# Side-chain changes in a minibinder against an OB-fold protein

The binder covered a patch of β-strands and adjoining loops on an OB-fold nucleic acid binding domain-containing protein from Ruminococcus. This surface offered aromatic and aliphatic side chains, along with polar groups and exposed backbone.

Target sequence: MAFTNKNNKITVKGFLSSNITEVPNSSYALTFMIKVPRPAQQDRRIIYDEFMVYVCDNKNATNARANLTTGVSVKVTGELRIWHDGSYRICANDIQPIW

Starting minibinder, 94 residues: SKEAEEALAKLLKATGGKLSKEQIALAKRIFELMDKNDVNDPKEREEVLNAMRELRDSLKASGDLAFFQDFLRVAREAGSDGKGAQWVDLWIMQ

Backbone model:
């Protein structure tokens, strides 16, 4: 809320499609993949968009290590960033389980 | 159904046998409805979602809301031809 970048805010709902991965040379940063369903279409298979979520704050990283594994449903709020290799990443500000 | 019984068995294992009899019955009913109901029929869709809300509310009332994440994870993989995934994705997208 007070720390939200109003010019760059993304919220996605989905589920982890990977386990968490520790970032090399960081004591707390981690990544995971999230699959975000597109709305269901008639009798077609569900299409997922897959994004890398980057977590670089201690609170979210600690909670992710304790609570997140493949298949867990979450809402991720953060910023959309382009990495050095041209890939898009969601830099998470908040990760909440969906109930 | 065989698929509903398989999903229930996975849920009981994931929750360490800590679900109440009423919660087990609700979960079993949801898995059976997910097999039977058409996700594209508004009336049949709401029947499934209402049953899921009943389970969630029961788990919240007993202080076990975290087990609803186990339910969603198991349910996504339940059924044939991706049926469970359709129901769970509908739930998380509402």
């Amino acid at each position: 809320m007070a720390f939200t970048n109003k010019n760059n805010k993304i919220t996605v709902k989905g589920f982890l499609s990977s386990n968490i991965t520790e970032v090399p040379n960081s004591s707390y940063a981690l990544t995971f993949m999230i699959k975000v369903p597109r709305p269901a279409q008639q009798d077609r298979r569900i299409i997922y968009d897959e994004f890398m979520v980057y977590v670089c704050d201690n609170k979210n990283a600690t909670n992710a290590r304790a609570n997140l594994t493949t298949g867990v449903s979450v809402k991720v709020t953060g910023e959309l960033r382009i990495w050095h290799d041209g890939s898009y990443r969601i830099c998470a500000n908040d990760i909440q389980p969906i109930w | 159904s065989k698929e509903a019984e398989e999903a229930l068995a996975k849920l009981l294992k994931a929750t360490g046998g800590k679900l109440s009899k009423e919660q087990i019955a609700l979960a079993k009913r949801i898995f059976e409805l997910m097999d039977k109901n058409d996700v594209n029929d508004p009336k049949e869709r709401e029947e499934v979602l209402n049953a899921m809300r009943e389970l969630r509310d029961s788990l919240k009332a007993s202080g076990d809301l975290a087990f609803f994440q186990d339910f969603l994870r198991v349910a996504r993989e339940a059924g044939s031809d991706g049926k469970g995934a359709q129901w769970v994705d509908l739930w998380i997208m509402q």

All structures and binding outcomes described here were predicted by computer rather than measured. Each variant was built from, and compared with, the best design so far, called the template. Residues belong to the binder unless assigned to the target.

## 1. Arg76→Tyr and Asp89→Tyr

The predicted effect of Arg76→Tyr with Asp89→Tyr was strongly negative. In the starting design, Arg76 lay against target Phe15, while Asp89 touched target Pro37 and hydrogen-bonded to target Tyr48. The variant could not be placed reliably, perhaps because the rings fitted these sites poorly.

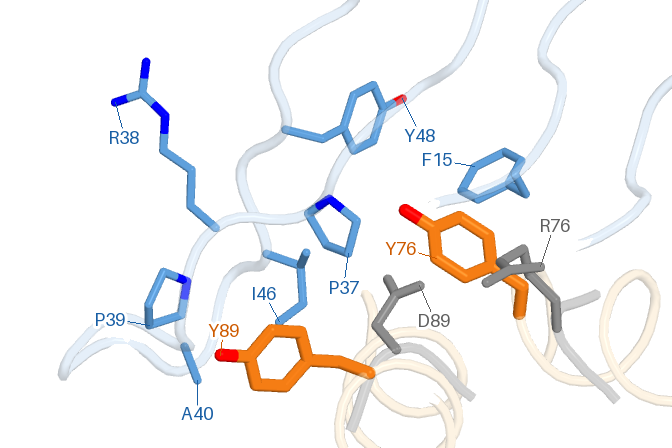
Asp89→Tyr and Arg76→Tyr near target Phe15, Pro37 and Tyr48, with old side chains gray, new ones orange and target residues blue. Each close-up shows one of several predicted models, with close polar atoms joined by dashes; the discussion ignores those that don't recur across predictions.

## 2. Asn40→Thr, Arg56→Val and Arg73→Ser

A variant carrying Asn40→Thr, Arg56→Val and Arg73→Ser scored below the template. Asn40 had no stable partner, but Arg56 had rested on target Trp99 and Arg73 on target Gly71. Shorter side chains may have fallen out of reach, although the new arrangement was uncertain.

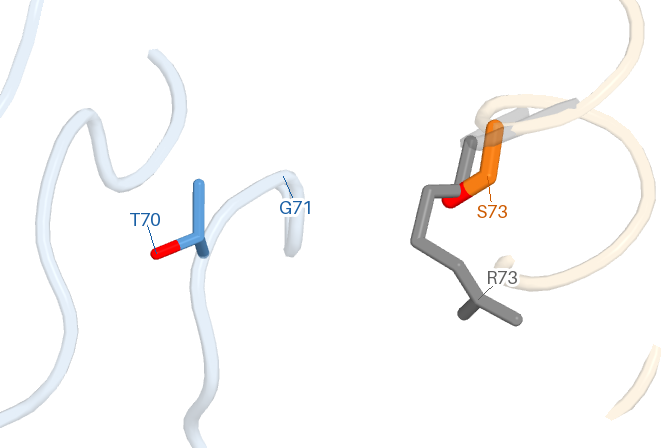
Arg73→Ser beside target Thr70 and Gly71.

## 3. Arg56→Ala, Gln69→His and Leu72→Glu

Together, Arg56→Ala, Gln69→His and Leu72→Glu were expected to hurt badly, and no dependable complex emerged. Gln69 had hydrogen-bonded to the backbone of target Ser73 and Ile98, a bridge that histidine might not reproduce. Trimming Arg56, or putting a charge where Leu72 grazed those same residues, could also have contributed.

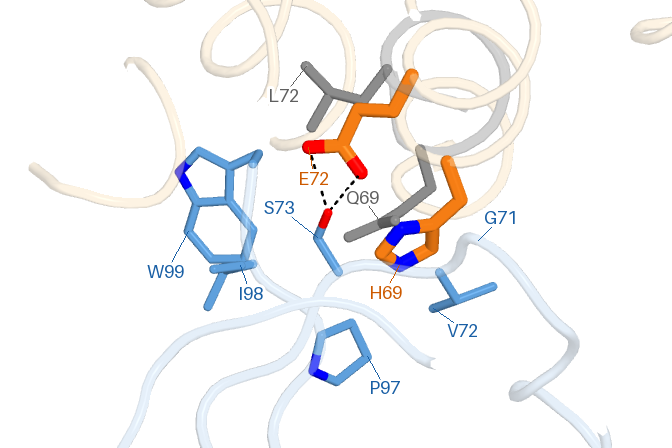
Gln69→His and Leu72→Glu near target Ser73, Ile98 and Trp99.

## 4. Ala66→Ile, Arg73→Gly and Arg76→Ala

With Ala66→Ile, Arg73→Gly and Arg76→Ala, all in helix 4, the design scored far below the template. Its position on the target was unresolved. Ala66 had only brushed target Trp99, whereas the arginines had met target Gly71 and Phe15. Their removal plausibly cost packing, and glycine may have loosened the helix.

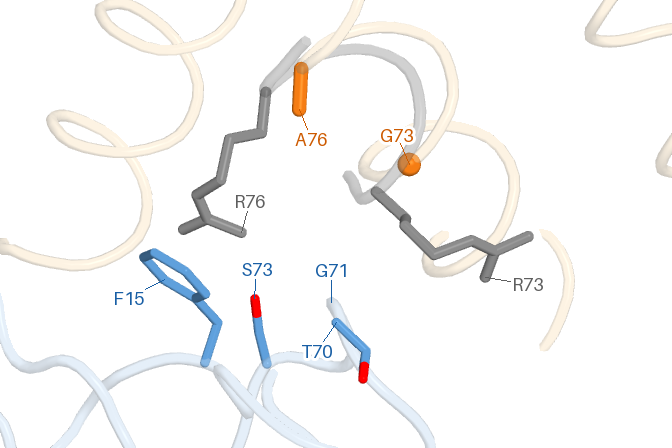
Arg73→Gly and Arg76→Ala with target Phe15, Gly71 and Ser73.

## 5. Leu65→Met, Leu72→Tyr and Gln86→Val

Combining Leu65→Met, Leu72→Tyr and Gln86→Val had a large negative predicted effect. Leu65 had contacted target Trp99, and Gln86 target Ile46. Tyrosine might have crowded the space by target Ser73 and Ile98, but without a trustworthy structure the cause remained open.

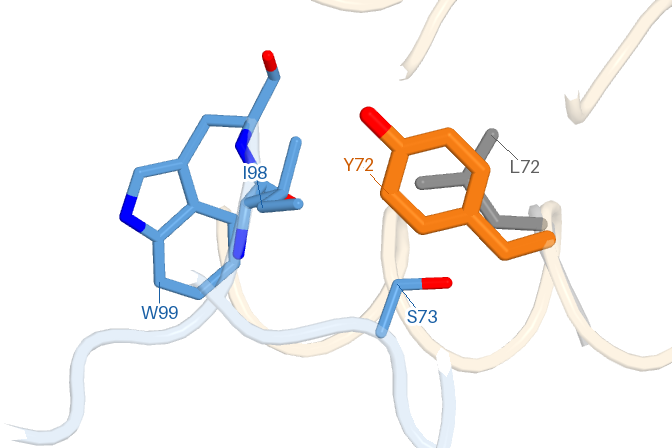
Leu72→Tyr beside target Ser73, Ile98 and Trp99.

## 6. Arg56→Met, Trp91→Ile and Ile92→Gln

The changes Arg56→Met, Trp91→Ile and Ile92→Gln were expected to hurt greatly. Arg56 and Trp91 had both leaned on target Trp99, and Ile92 had nestled among target Gly14, Pro37 and Ile98. No clear binding mode remained. A polar amide probably suited that nonpolar site poorly, though the lost aromatic ring may have mattered too.

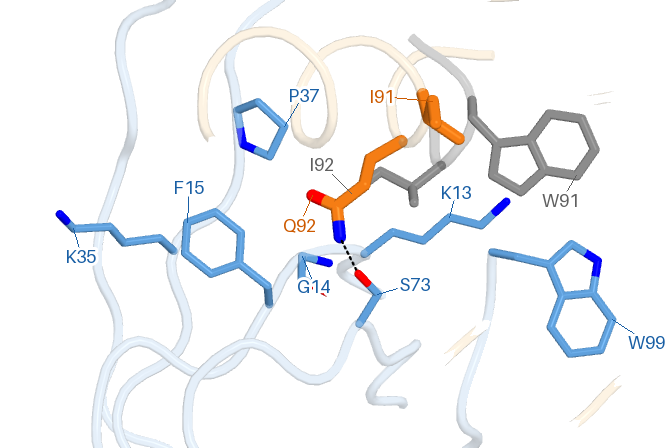
Ile92→Gln and Trp91→Ile near target Gly14, Pro37 and Trp99.

## 7. Arg56→Ile and Gln94→Glu

Pairing Arg56→Ile with Gln94→Glu gave a variant that scored far below the template and had no reliable placement. Branched isoleucine may have covered target Trp99 less well than long, flat-tipped arginine. Gln94 had only skimmed target Lys13, and any attraction from the new acid was apparently insufficient.

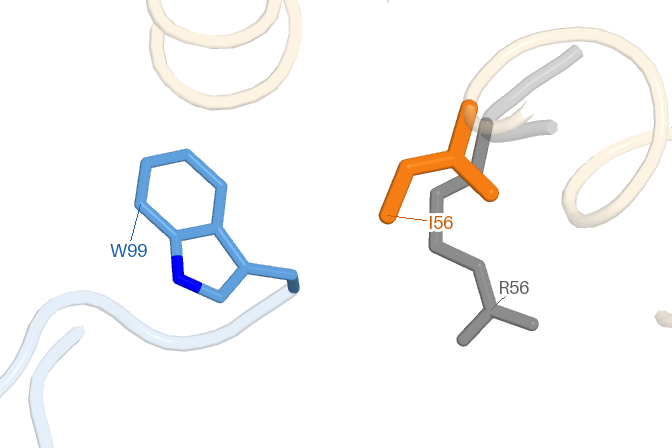
Arg56→Ile next to target Trp99.

## 8. Leu65→Pro, Gln86→Arg and Asp89→Asn

The predicted effect of Leu65→Pro, Gln86→Arg and Asp89→Asn was strongly positive, and this variant became the template. Each position kept its partners: Pro65 met target Trp99, Arg86 met target Ile46, and Asn89 touched target Pro37 while hydrogen-bonding to target Tyr48.

Elsewhere, Arg76 gained hydrogen bonds to target Ser73 and the backbone of target Gly71, while Gln69 left target Trp99 and Met93 left target Pro37. The binder may have settled into a better fit, but no single change could be credited.

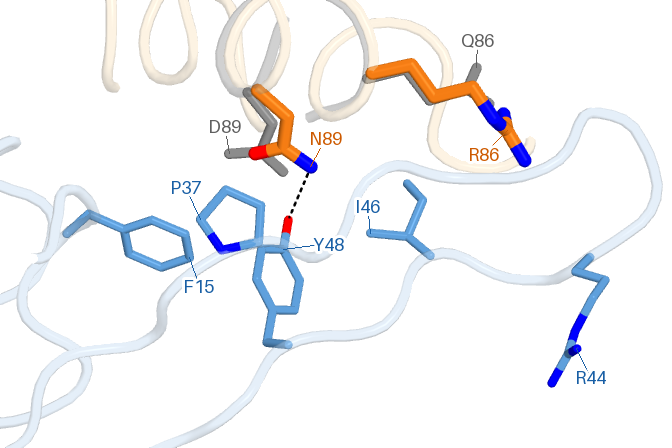
Asp89→Asn and Gln86→Arg near target Pro37, Ile46 and Tyr48.

## 9. Arg56→Lys and Ala66→Ile

Arg56→Lys with Ala66→Ile scored below the new template. Lysine preserved the contact with target Trp99 and Ile66 now pressed against that ring too, but Ile92 lost target Ile98. Extra packing in one place may have disturbed it in another.

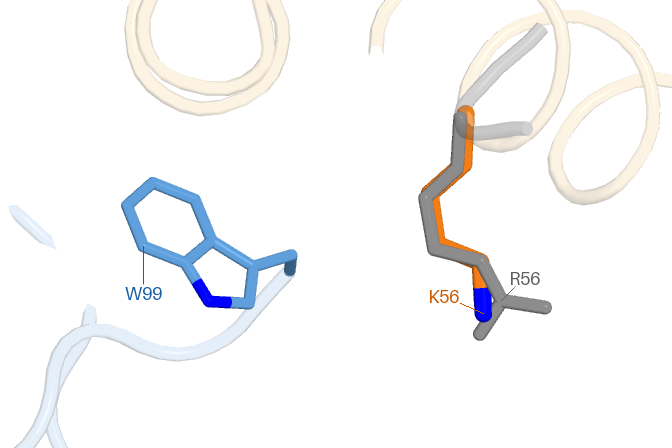
Arg56→Lys next to target Trp99.

## 10. Leu72→Thr, Arg76→Met and Trp91→Met

Leu72→Thr, Arg76→Met and Trp91→Met were expected to hurt severely, leaving the complex ill defined. Methionine could not supply arginine's hydrogen bonds to target Gly71 and Ser73, a likely cost. The variant also gave up the Trp91 ring beside target Trp99 and the light contacts of Leu72.

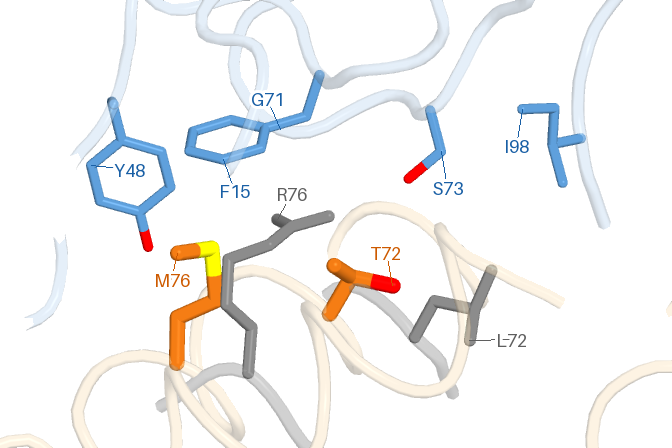
Arg76→Met and Leu72→Thr with target Phe15, Gly71 and Ser73.

## 11. Arg56→Lys and Ile92→Glu

For Arg56→Lys with Ile92→Glu, the predicted effect was sharply negative. Ile92 had sat among target Lys13, Gly14, Pro37 and Ile98. Lys56 had allowed a defined complex in variant 9, so the absence of one here suggested that burying a charge at position 92 was the main problem.

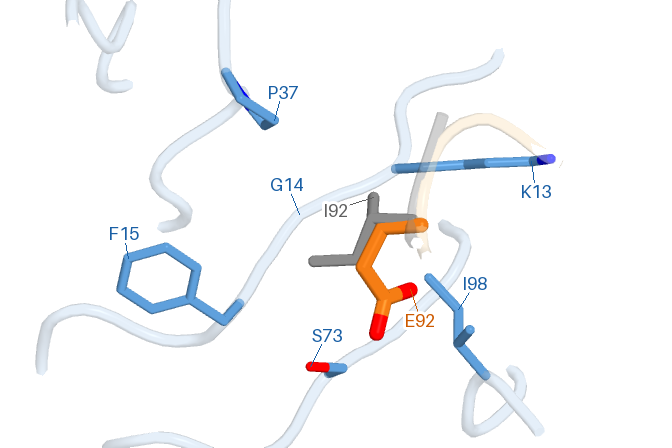
Ile92→Glu, overlaid on the template's pose, near target Lys13, Gly14, Pro37 and Ile98.

## 12. Asn40→Leu, Arg86→Gln and Asn89→Asp

Asn40→Leu, with the reversions Arg86→Gln and Asn89→Asp, scored below the template. Leu40, Gln86 and Asp38 all gained contacts with target Arg44, and Asp89 kept the bond to target Tyr48. However, Arg76 lost both hydrogen bonds acquired in variant 8. This hinted that Arg86, Asn89 or both supported those bonds indirectly.

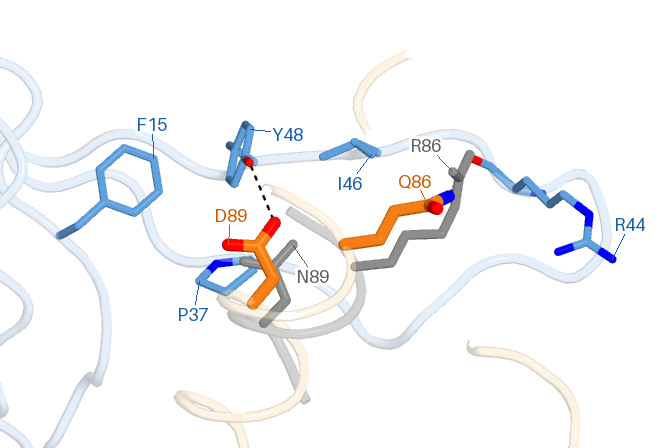
Asn89→Asp and Arg86→Gln near target Arg44, Ile46 and Tyr48.

## 13. Asn40→Asp and Phe68→Met

Asn40→Asp and Phe68→Met were expected to help, and both were carried into the template. Where Asn40 had lacked a steady contact, Asp40 formed a salt bridge with target Arg44, as did its loop neighbour Asp38. Met68 replaced phenylalanine against target Trp99, and Lys60 joined it there. Charge pairing, more flexible packing or both could explain the gain.

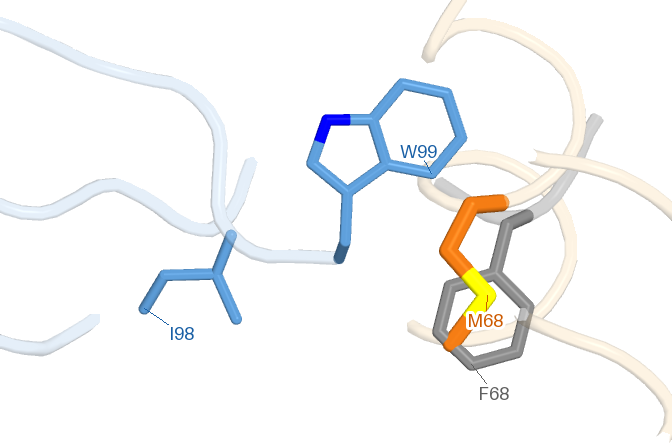
Phe68→Met beside target Ile98 and Trp99.

## 14. Asp40→Glu and Asp64→Ile

The loop changes Asp40→Glu and Asp64→Ile had a negative predicted effect. Glu40 touched target Arg44 without a salt bridge, suggesting that length mattered as well as charge. Position 64 lost its faint contact with target Trp99, and that residue also lost its packing with Lys60 and its backbone hydrogen bond from Trp91.

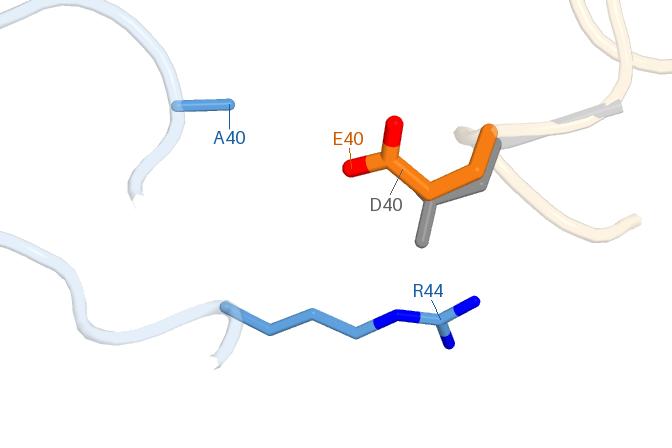
Asp40→Glu with target Ala40 and Arg44.

## 15. Gln69→Arg and Arg86→Pro

After Gln69→Arg and Arg86→Pro, the design scored far below the template. Arg69 lay against target Pro97 and Trp99 but lacked glutamine's bonds to the backbone of target Ser73 and Ile98. Pro86 still touched target Ile46 but made no bond to the backbone of target Arg44. Packing seemed a poor substitute for these hydrogen bonds.

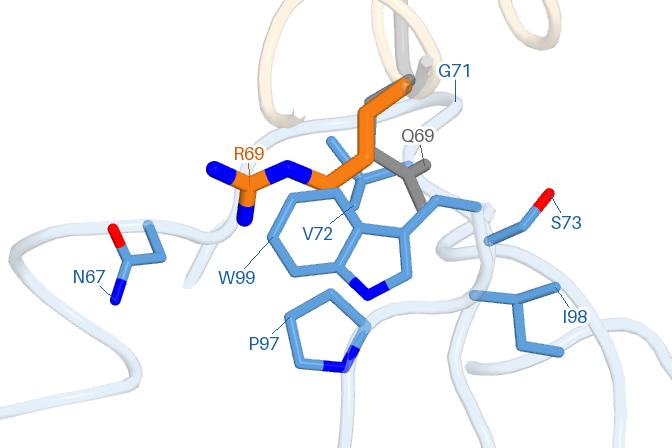
Gln69→Arg near target Ser73, Pro97, Ile98 and Trp99.

## 16. Asp64→Asn and Asn89→Ala

Asp64→Asn plus Asn89→Ala was expected to hurt a great deal. Position 64 gave up only a marginal contact with target Trp99. Ala89 touched target Pro37 and Ile46 but could not hydrogen-bond to target Tyr48, and both salt bridges to target Arg44 disappeared. The alanine was the likelier cause, though it was not tested alone.

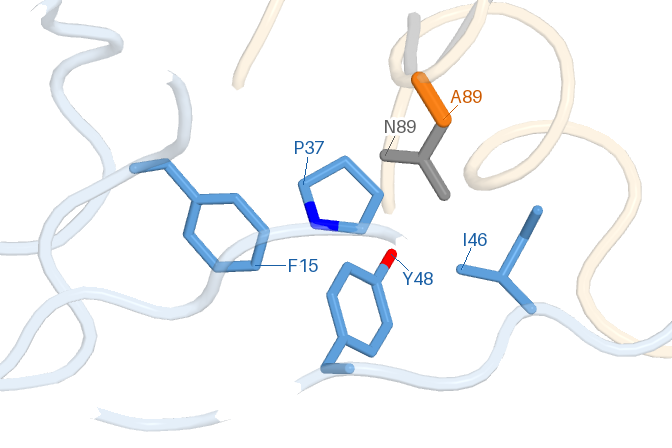
Asn89→Ala near target Pro37, Ile46 and Tyr48.

## The resulting design

Variant 13 was the best overall and scored far above the start in the predictions. It carried Asn40→Asp, Leu65→Pro, Phe68→Met, Gln86→Arg and Asp89→Asn.

Final sequence: SKEAEEALAKLLKATGGKLSKEQIALAKRIFELMDKNDVDDPKEREEVLNAMRELRDSLKASGDPAFMQDFLRVAREAGSDGKGARWVNLWIMQ

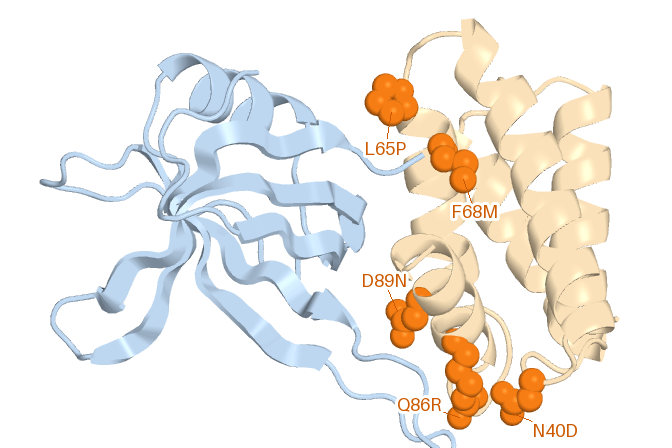
The final complex, with the target pale blue, the binder pale orange and side chains that differ from the start as orange spheres.

## What this target wanted from a binder

Because changes always came in groups, preferences at single positions remained inferences. The predictions favored surrounding target Trp99 with long or ring-shaped side chains, namely Arg56, Lys60, Pro65, Met68 and Trp91, and placing nonpolar Ile92 over target Gly14, Pro37 and Ile98.

They also favored well-placed hydrogen bonds: Gln69 to the backbone of target Ser73 and Ile98, Arg76 to target Gly71 and Ser73, Arg86 to the backbone of target Arg44, and compact Asn89 to target Tyr48. Short acids at positions 38 and 40 complemented the charge of target Arg44.

The predictions disfavored variants that replaced Arg56, Gln69, Leu72, Arg73, Arg76 or Trp91, put a polar or charged side chain at position 92, or used tiny alanine or bulky tyrosine at position 89.